The target is the ribonuclease P protein component from Hyphomicrobiales.

Target sequence: MERLLRRRDFLSAAKGRFVPQAGVLLQGRDRADDAPPRVGFTCTKKLGNAVARNRIRRRIKEAARLVMADVARPGFDYVLIGREASKTRAFEALKKDIISAVSKLHATPGVGDTRTKR

Starting nanobody, numbered sequentially along the chain: QVQLVESGGGPVEAGGSLRLSCAASGRTFSINLMAWFRQAPGKEREFLSVLFPDFDFPSIADSVKGRFTMSRDPAKITVYLQMNGLKPEDTAVYYCAAGRYDDGVISNIESDFSDWGQGTQVTVSS

Structure prediction before any mutation:
Amino acid sequence: MERLLRRRDFLSAAKGRFVPQAGVLLQGRDRADDAPPRVGFTCTKKLGNAVARNRIRRRIKEAARLVMADVARPGFDYVLIGREASKTRAFEALKKDIISAVSKLHATPGVGDTRTKR
Amino acid sequence: QVQLVESGGGPVEAGGSLRLSCAASGRTFSINLMAWFRQAPGKEREFLSVLFPDFDFPSIADSVKGRFTMSRDPAKITVYLQMNGLKPEDTAVYYCAAGRYDDGVISNIESDFSDWGQGTQVTVSS
């Protein structure tokens, strides 16, 4: 799983679709290519000091490392955004949140399948 | 049901600024997603910005990026749209919208939002 690292790519993903979960917020964007999926991680300054934010990011990164290969699709950029609950949510629940968010993103045909060409 | 009241619209000269407000009241526990849309005469409603109440990360439409900023009062269920560098093409009715995001995929379209304000007119003269 490749990493999404450039600010421009994070800004592009922010224009995609949103799937909130209790322990993480997912943004997903269709790049319209066949390149491998990419995943980025971010955490707002509101969630605490640098130590707290680094812990939240590490927990989300580790959960994603274990589950994203099962649910990610080629041609997509994903951003996983830490939330307050990310800090204390059980690690297994965090993994389920990620699986559920990505699965909902791809399995919601009424919302995702009627993509406009504007 | 949630009542949304927009304010702060009006006439403004090109290059000017306005700050719109939207206050939510009623059954506000039923919403956790607020957004701004606008509708120019003869056009479809256009998404402008969305902000989750528990985050400070607004999503801003490309058409107004760098000129418009969405924010929230942390003490209230009130959102703002700061509009700078206004142009005649920004003339529209501006709508506040509210919805709930814990049950689906948010694509920044009208159907994502269950409650709408009556709108506030912004008129930009050249």
């Amino acid at each position: 799983m490749e990493r999404l690292l450039r600010r421009r790519d994070f800004l592009s993903a922010a224009k995609g679709r949103f799937v909130p979960q209790a322990g993480v917020l997912l943004q997903g964007r269709d790049r319209a290519d066949d390149a491998p999926p990419r995943v980025g991680f971010t955490c707002t300054k509101k969630l605490g000091n640098a130590v707290a934010r680094n812990r939240i990011r590490r927990r989300i990164k580790e959960a994603a490392r274990l589950v994203m290969a099962d649910v990610a699709r080629p041609g997509f950029d994903y951003v996983l955004i830490g939330r307050e609950a990310s800090k204390t949510r059980a690690f297994e629940a965090l993994k389920k949140d990620i699986i559920s968010a990505v699965s909902k993103l791809h399995a919601t045909p009424g919302v995702g399948d009627t993509r406009t060409k504007r | 049901q949630v009542q949304l009241v927009e304010s702060g619209g009006g006439p403004v000269e090109a290059g000017g600024s306005l700050r719109l407000s939207c206050a939510a009241s009623g059954r506000t526990f039923s919403i956790n997603l607020m957004a701004w849309f606008r509708q120019a005469p003869g056009k479809e409603r256009e998404f402008l910005s969305v902000l989750f109440p528990d985050f400070d990360f607004p999503s801003i439409a490309d058409s107004v990026k760098g000129r418009f900023t969405m924010s929230r009062d942390p003490a209230k269920i009130t959102v703002y749209l700061q509009m700078n560098g206004l142009k005649p093409e920004d003339t529209a009715v501006y709508y506040c919208a509210a919805g709930r995001y814990d049950d689906g995929v948010i694509s920044n379209i009208e159907s994502d939002f269950s409650d709408w304000g009556q709108g506030t007119q912004v008129t930009v003269s050249s």

All structures and effects here are computed rather than measured, with each ranking based on how a structure prediction rates the interface.

The first mutant, F52W/Y101F/V105I, ranks worse than the starting nanobody, which remains the template. It enlarges an aromatic ring in CDR2 and makes two CDR3 side chains more hydrophobic. Neither sequence can be placed reliably on the target, so there are no contacts to explain the drop.

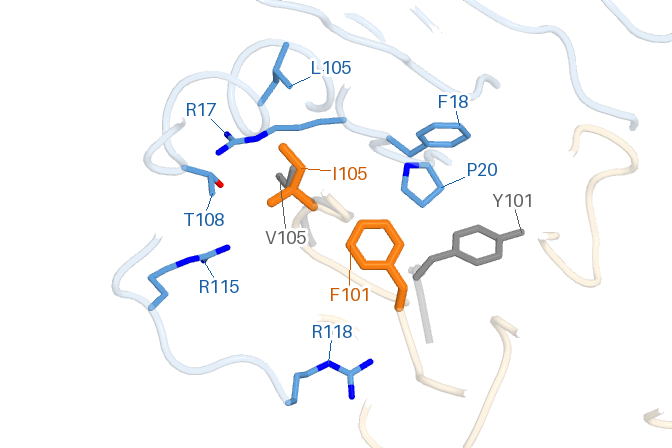
Binder mutations V105I and Y101F, with old side chains in gray, new ones in orange, and target residues including R17, F18 and P20 in blue. In every panel, a dashed line is a polar contact in that particular model; the text goes by what most predictions agree on, which may be fewer bonds.

N32F/F55N also ranks worse. CDR1 gains an aromatic ring while CDR2 trades one for a small amide. The binding mode is still undefined, and the effects of the two mutations cannot be separated.

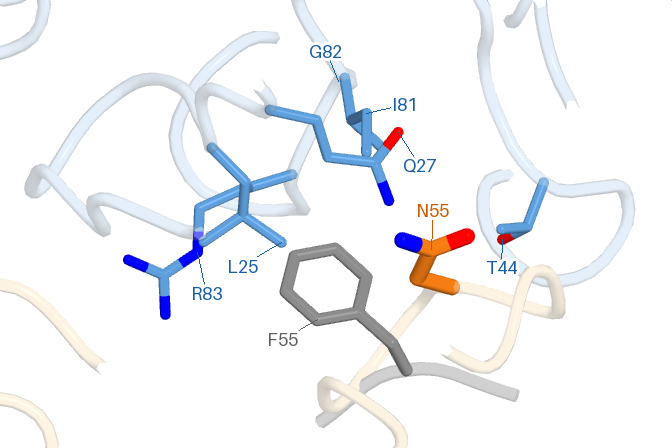
F55N on the binder, with target residues including L25, T44, I81 and G82.

F55N/D103N/S107D ranks better and becomes the template. A credible pose now appears: binder N55 rests against target I81, and binder D107, in CDR3, lies along target R17 and forms a salt bridge with it. Binder N103 has no consistent partner. An acidic side chain is a natural match for arginine and plausibly helps position CDR3, but the gain belongs to the three mutations together.

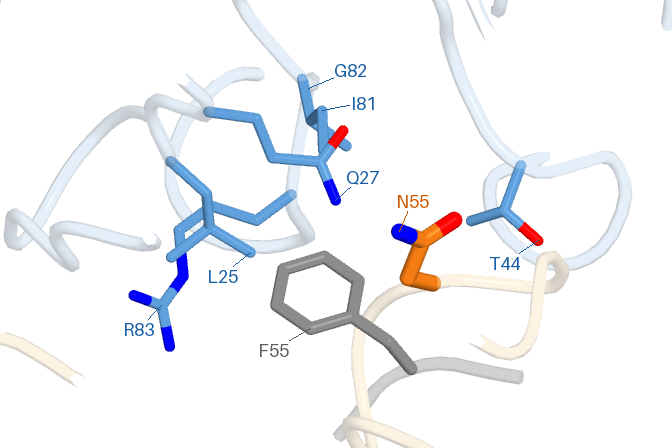
The binder's F55N site beside target T44, I81, G82 and R83.

With P53N/D54Y/S59Q, all in CDR2, the ranking is far worse. In the template, binder P53 makes a backbone hydrogen bond to target K46, binder D54 contacts target L25 and pairs with target R83, and binder S59 hydrogen-bonds to the backbone of target A14. The mutant has no dependable pose. Tyrosine cannot replace the aspartate's charge, and glutamine may be too long for the serine's bond, though any of the three could be responsible.

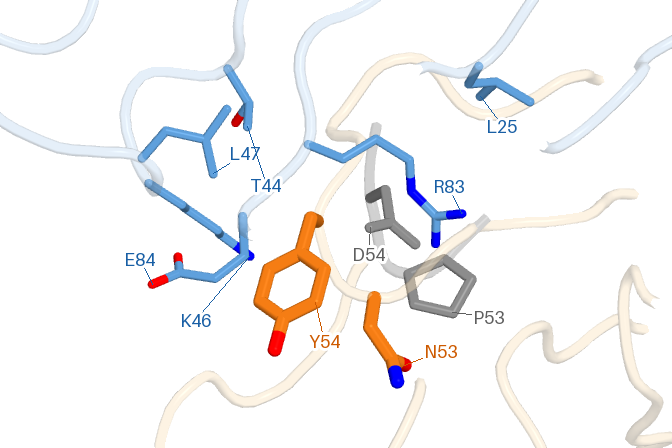
Binder mutations D54Y and P53N, with target residues including L25, K46 and R83.

P53N/S59E likewise ranks far worse. The binder keeps D54, yet its placement becomes uncertain, along with the hydrogen bonds to target K46 and A14. Preserving that aspartate is therefore not enough. P53N is common to this mutant and the previous one, but so is a longer side chain at binder position 59, and both remain suspects.

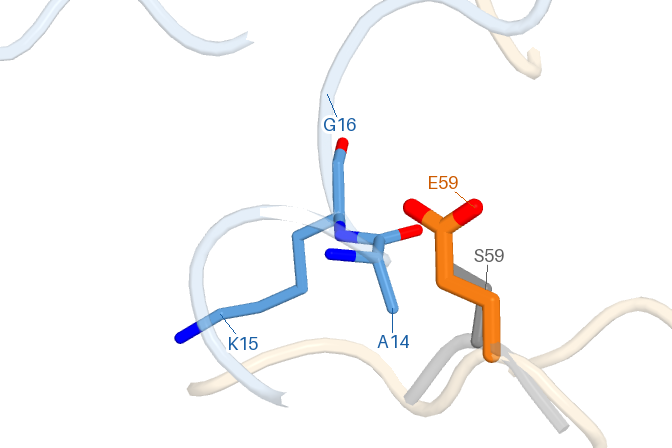
Binder mutation S59E laid onto the template's pose, near target A14, K15 and G16.

The single CDR3 mutation I106L ranks worse. Binder I106 sits against target F18, and their backbones share a hydrogen bond; with leucine, the model no longer settles on a pose. Isoleucine branches close to the backbone and favors an extended chain, which may suit pairing with the target strand that carries F18. Side chains of equal size are not always interchangeable.

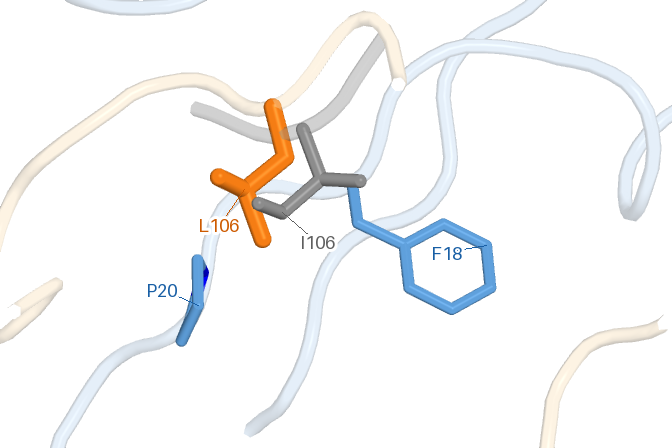
I106L in the binder, next to target F18 and P20.

D102S, in CDR3, ranks better and is carried forward. The aspartate has no stable target contact, and the serine only grazes target P20. Elsewhere, binder Y101 gains contact with target L25, while binder P53 loses its hydrogen bond to target K46. The benefit may be indirect, with removal of a charge letting the neighboring tyrosine settle against a hydrophobic surface.

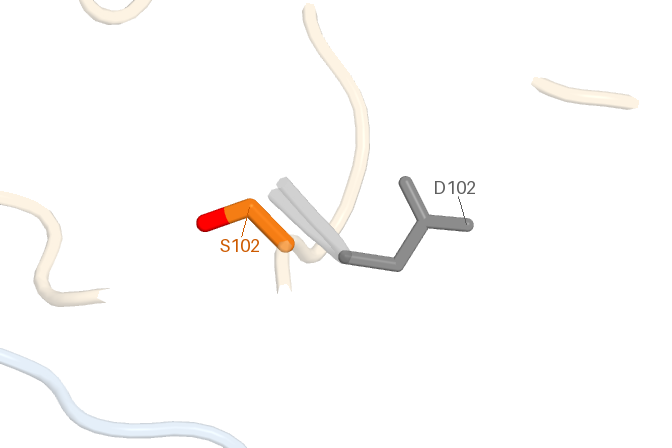
The binder's D102S site, with no target residue near enough to be drawn.

P53L/N55F/D56G leaves the ranking about the same, so the template stays. Binder N55 contacts target I81, whereas the larger F55 spreads over target V24, L25, I81 and R83. However, binder G56 gives up the aspartate's hydrogen bond to target T44, and binder L53 loses the proline's faint contacts with target T44 and K46. The pose shifts, moving binder F57 from target R7 and L11 onto F18, L25 and I81. The gains and losses appear to cancel.

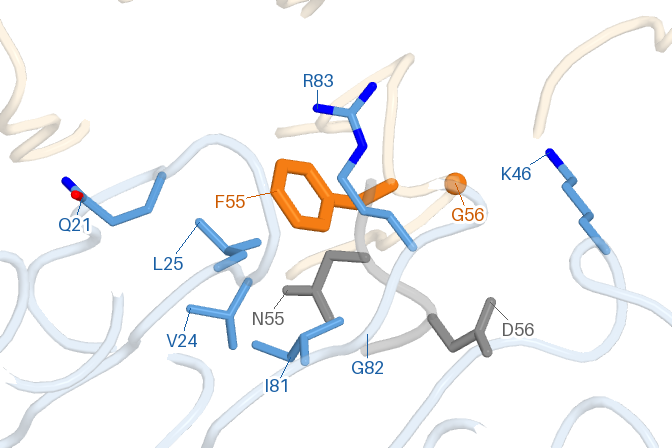
N55F and D56G, with the old binder laid onto the new pose among target residues including V24, L25, I81 and R83.

On its own, P53L ranks better, and it joins the template. Where proline only brushes the target, leucine makes a backbone hydrogen bond to target K46. The pose shifts here too. Binder N55 leaves target I81 and forms hydrogen bonds through its own backbone to target T44 and through its side chain to the backbone of target G82. Binder D56 exchanges its bond to target T44 for contact with K46, and binder D54 moves off target L25. Removing the proline ring may free CDR2 to rearrange, although the P53N mutants show that this is no guarantee of improvement. Comparison with the previous mutant shows that N55F/D56G, as a pair, erases the gain.

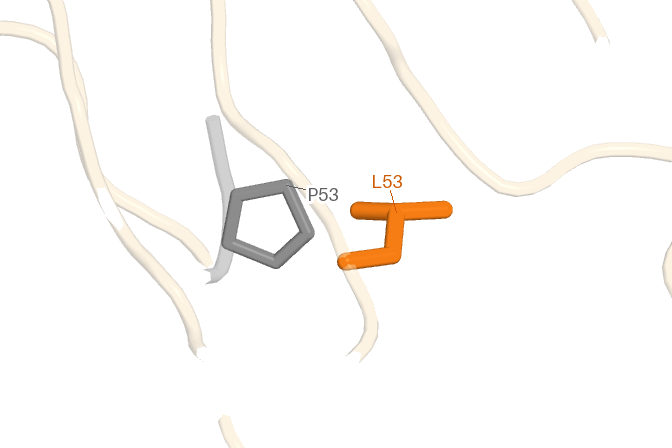
P53L in the binder, with no target residue within drawing range.

I106L/I109T ranks far worse than this new template. In the template, binder I106 has its backbone bond to target F18 and its side chain against target P20, while binder I109, further along CDR3, has no regular partner. The mutant cannot be placed with confidence. This agrees with the earlier I106L result, although I109T may contribute.

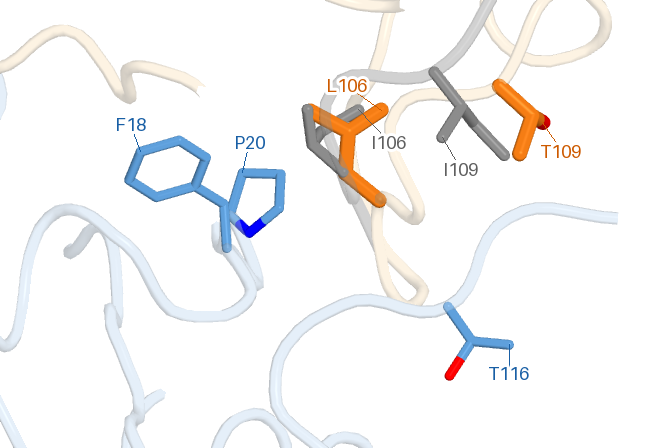
Binder mutations I106L and I109T, with target F18, P20 and T116.

L53V/I106L comes out far worse as well, again without a reliable pose. Both binder positions supply backbone hydrogen bonds in the template, to target K46 and F18 respectively. Changing where a side chain branches could disturb such bonds, but the presence of I106L prevents a separate verdict on valine.

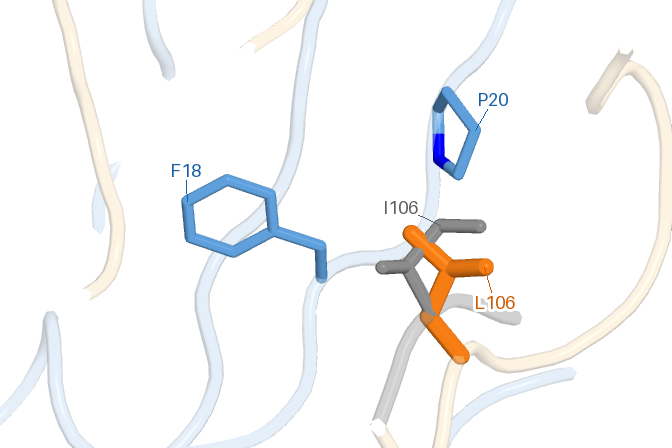
The binder's I106L substitution alongside target F18 and P20.

I109T alone ranks far worse. The pose becomes uncertain even though the original isoleucine has no persistent contact with the target, so the contacts do not explain this result.

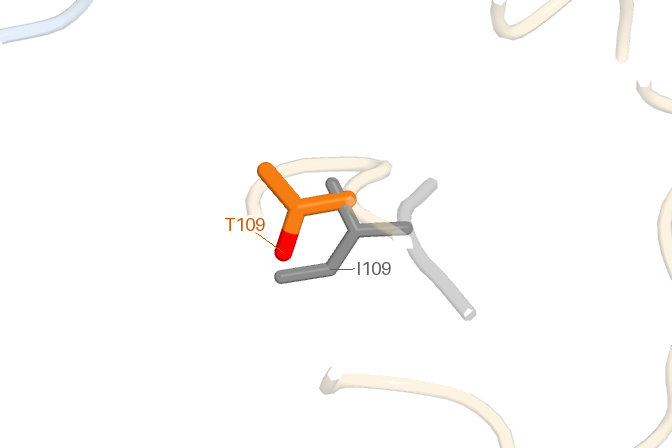
I109T on the binder, with no target residue close enough to show.

For D54T/S59R, the ranking is far worse. The template has binder D54 in a salt bridge with target R83 and binder S59 against target F18, whereas the mutant has no trustworthy placement. Threonine removes the charge that complements R83, and arginine brings a bulky cation toward a target segment that already carries K15 and R17. Either change could account for the drop.

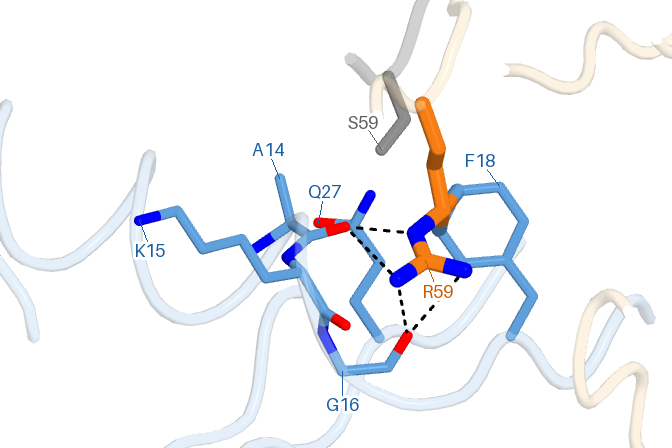
Binder mutation S59R, with target A14, K15, G16, F18 and Q27.

P58A/I109T ranks better, and both mutations are kept. Neither position holds a lasting target contact before or after. Since I109T alone does so poorly on the same template, P58A makes the difference when threonine is present. Replacing proline may relax the CDR2 backbone, but the contacts offer no mechanism, and P58A is untested by itself.

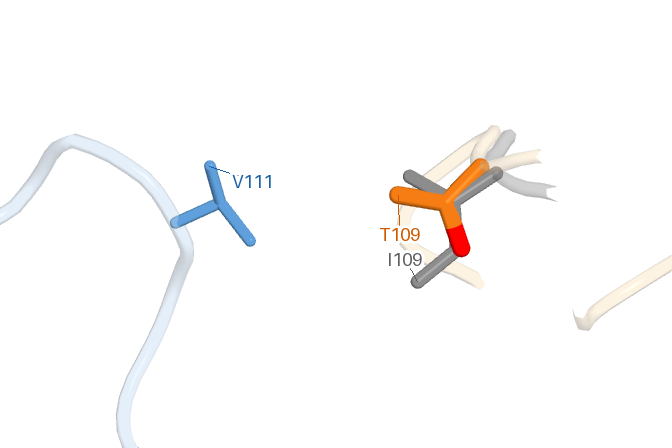
The binder's I109T site, with target V111.

N32F/Y101Q ranks better and becomes the template. Before the change, binder Y101 lies against target P20 and R83 and hydrogen-bonds to the latter, while binder N32 has no consistent partner. Afterward, binder F32 covers P20 and R83, and binder Q101 only skims R83. In effect, CDR1 takes over from CDR3 in supplying an aromatic ring, a good match for proline and for the flat end of arginine. Binder D54 also gains close contact with target R83, as does binder V105 with target V19. N32F was earlier part of a mutant that ranked worse, so its value may depend on the surrounding sequence.

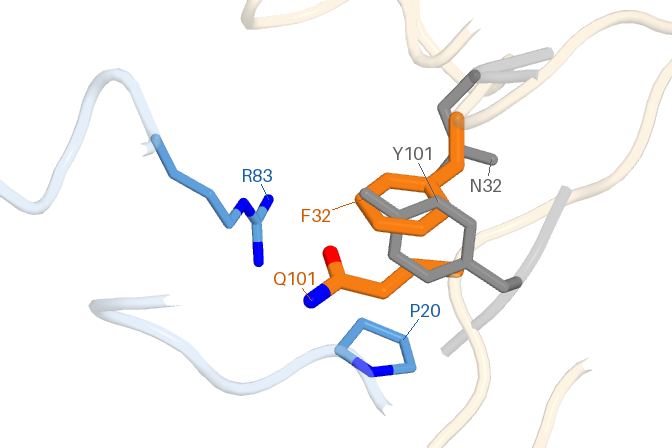
Binder mutations Y101Q and N32F beside target P20 and R83.

Q101Y/S114D ranks about level with the template and is not adopted. The restored tyrosine rests on target P20, replacing the glutamine's faint contact with target R83, and binder position 114, late in CDR3, has no regular partner with either residue. With binder F32 present, a second ring at this patch seems to add little, although the two mutations could be offsetting each other.

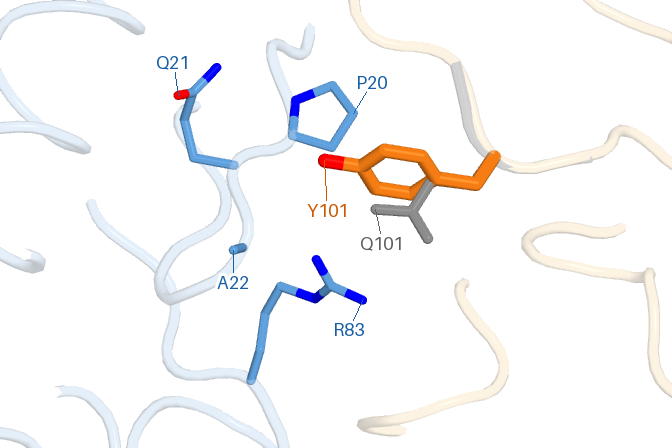
Q101Y on the binder, with target P20, Q21, A22 and R83.

F52M ranks far worse. Binder F52 sits on target F18 and L25; methionine keeps L25 but trades F18 for R83. Binder L33 and V50 come into contact with target F18, and binder F57 gains target L25 while losing T44. Binder F32 and D54 both lose their packing against target R83. A flexible methionine is apparently a poor substitute for a rigid ring on this hydrophobic face of the target's strands, and it may displace the partners of R83.

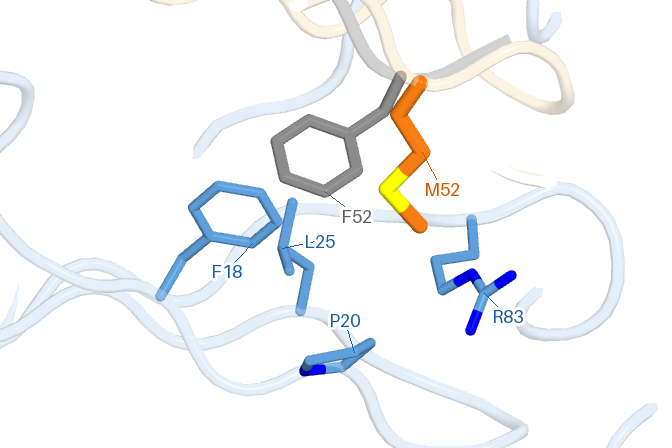
Binder mutation F52M among target F18, P20, L25 and R83.

With N108L, in CDR3, the mutant ranks far worse. The asparagine makes only glancing contact with target G16 and F18, yet leucine leaves the pose unresolved. Such light contacts do not explain so large a drop; the asparagine may help shape the loop beside binder I106 and D107.

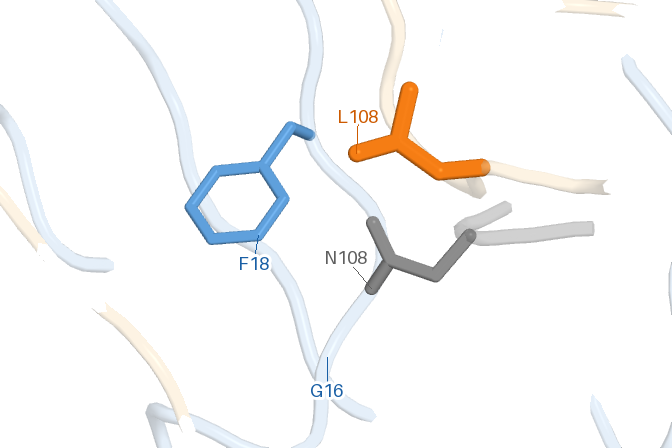
Binder mutation N108L laid onto the template's pose, near target G16 and F18.

The best design overall carries N32F/P53L/F55N/P58A/Y101Q/D102S/D103N/S107D/I109T. It ranks far better than the starting nanobody, and its interface is predicted with confidence.

Final sequence: QVQLVESGGGPVEAGGSLRLSCAASGRTFSIFLMAWFRQAPGKEREFLSVLFLDNDFASIADSVKGRFTMSRDPAKITVYLQMNGLKPEDTAVYYCAAGRQSNGVIDNTESDFSDWGQGTQVTVSS

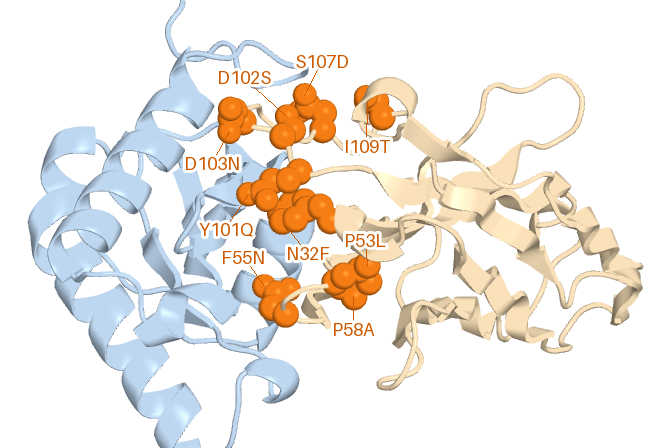
The whole final complex, with the target in pale blue, the binder in pale orange, and side chains that differ from the start as orange spheres.

Against this target, the predictions favor a binder that covers the hydrophobic face of the strands. Binder F52 and F57 supply aromatic rings for target F18, L25 and I81, and binder F32 supplies one for target P20 and R83. In CDR3, they favor isoleucine at 106, pairing with the backbone of target F18, while the neighboring binder V105 lies against target R17, V19 and T108.

Around this core, the predictions favor acidic side chains facing the target's basic ones: binder D54 with target R83, binder D107 with target R17, binder D56 against target K46, and the binder's framework D62 with target K15. Small polar residues reach the target backbone, binder N55 at G82 and binder S59 at A14. Leucine at binder position 53, serine at 102, and alanine at 58 together with threonine at 109 are also favored, possibly through loop shape.

The single mutations to avoid are F52M, I106L, N108L, and I109T without P58A. Replacing binder D54 or lengthening the side chain at 59 also looks unfavorable, though those changes appear only in combinations.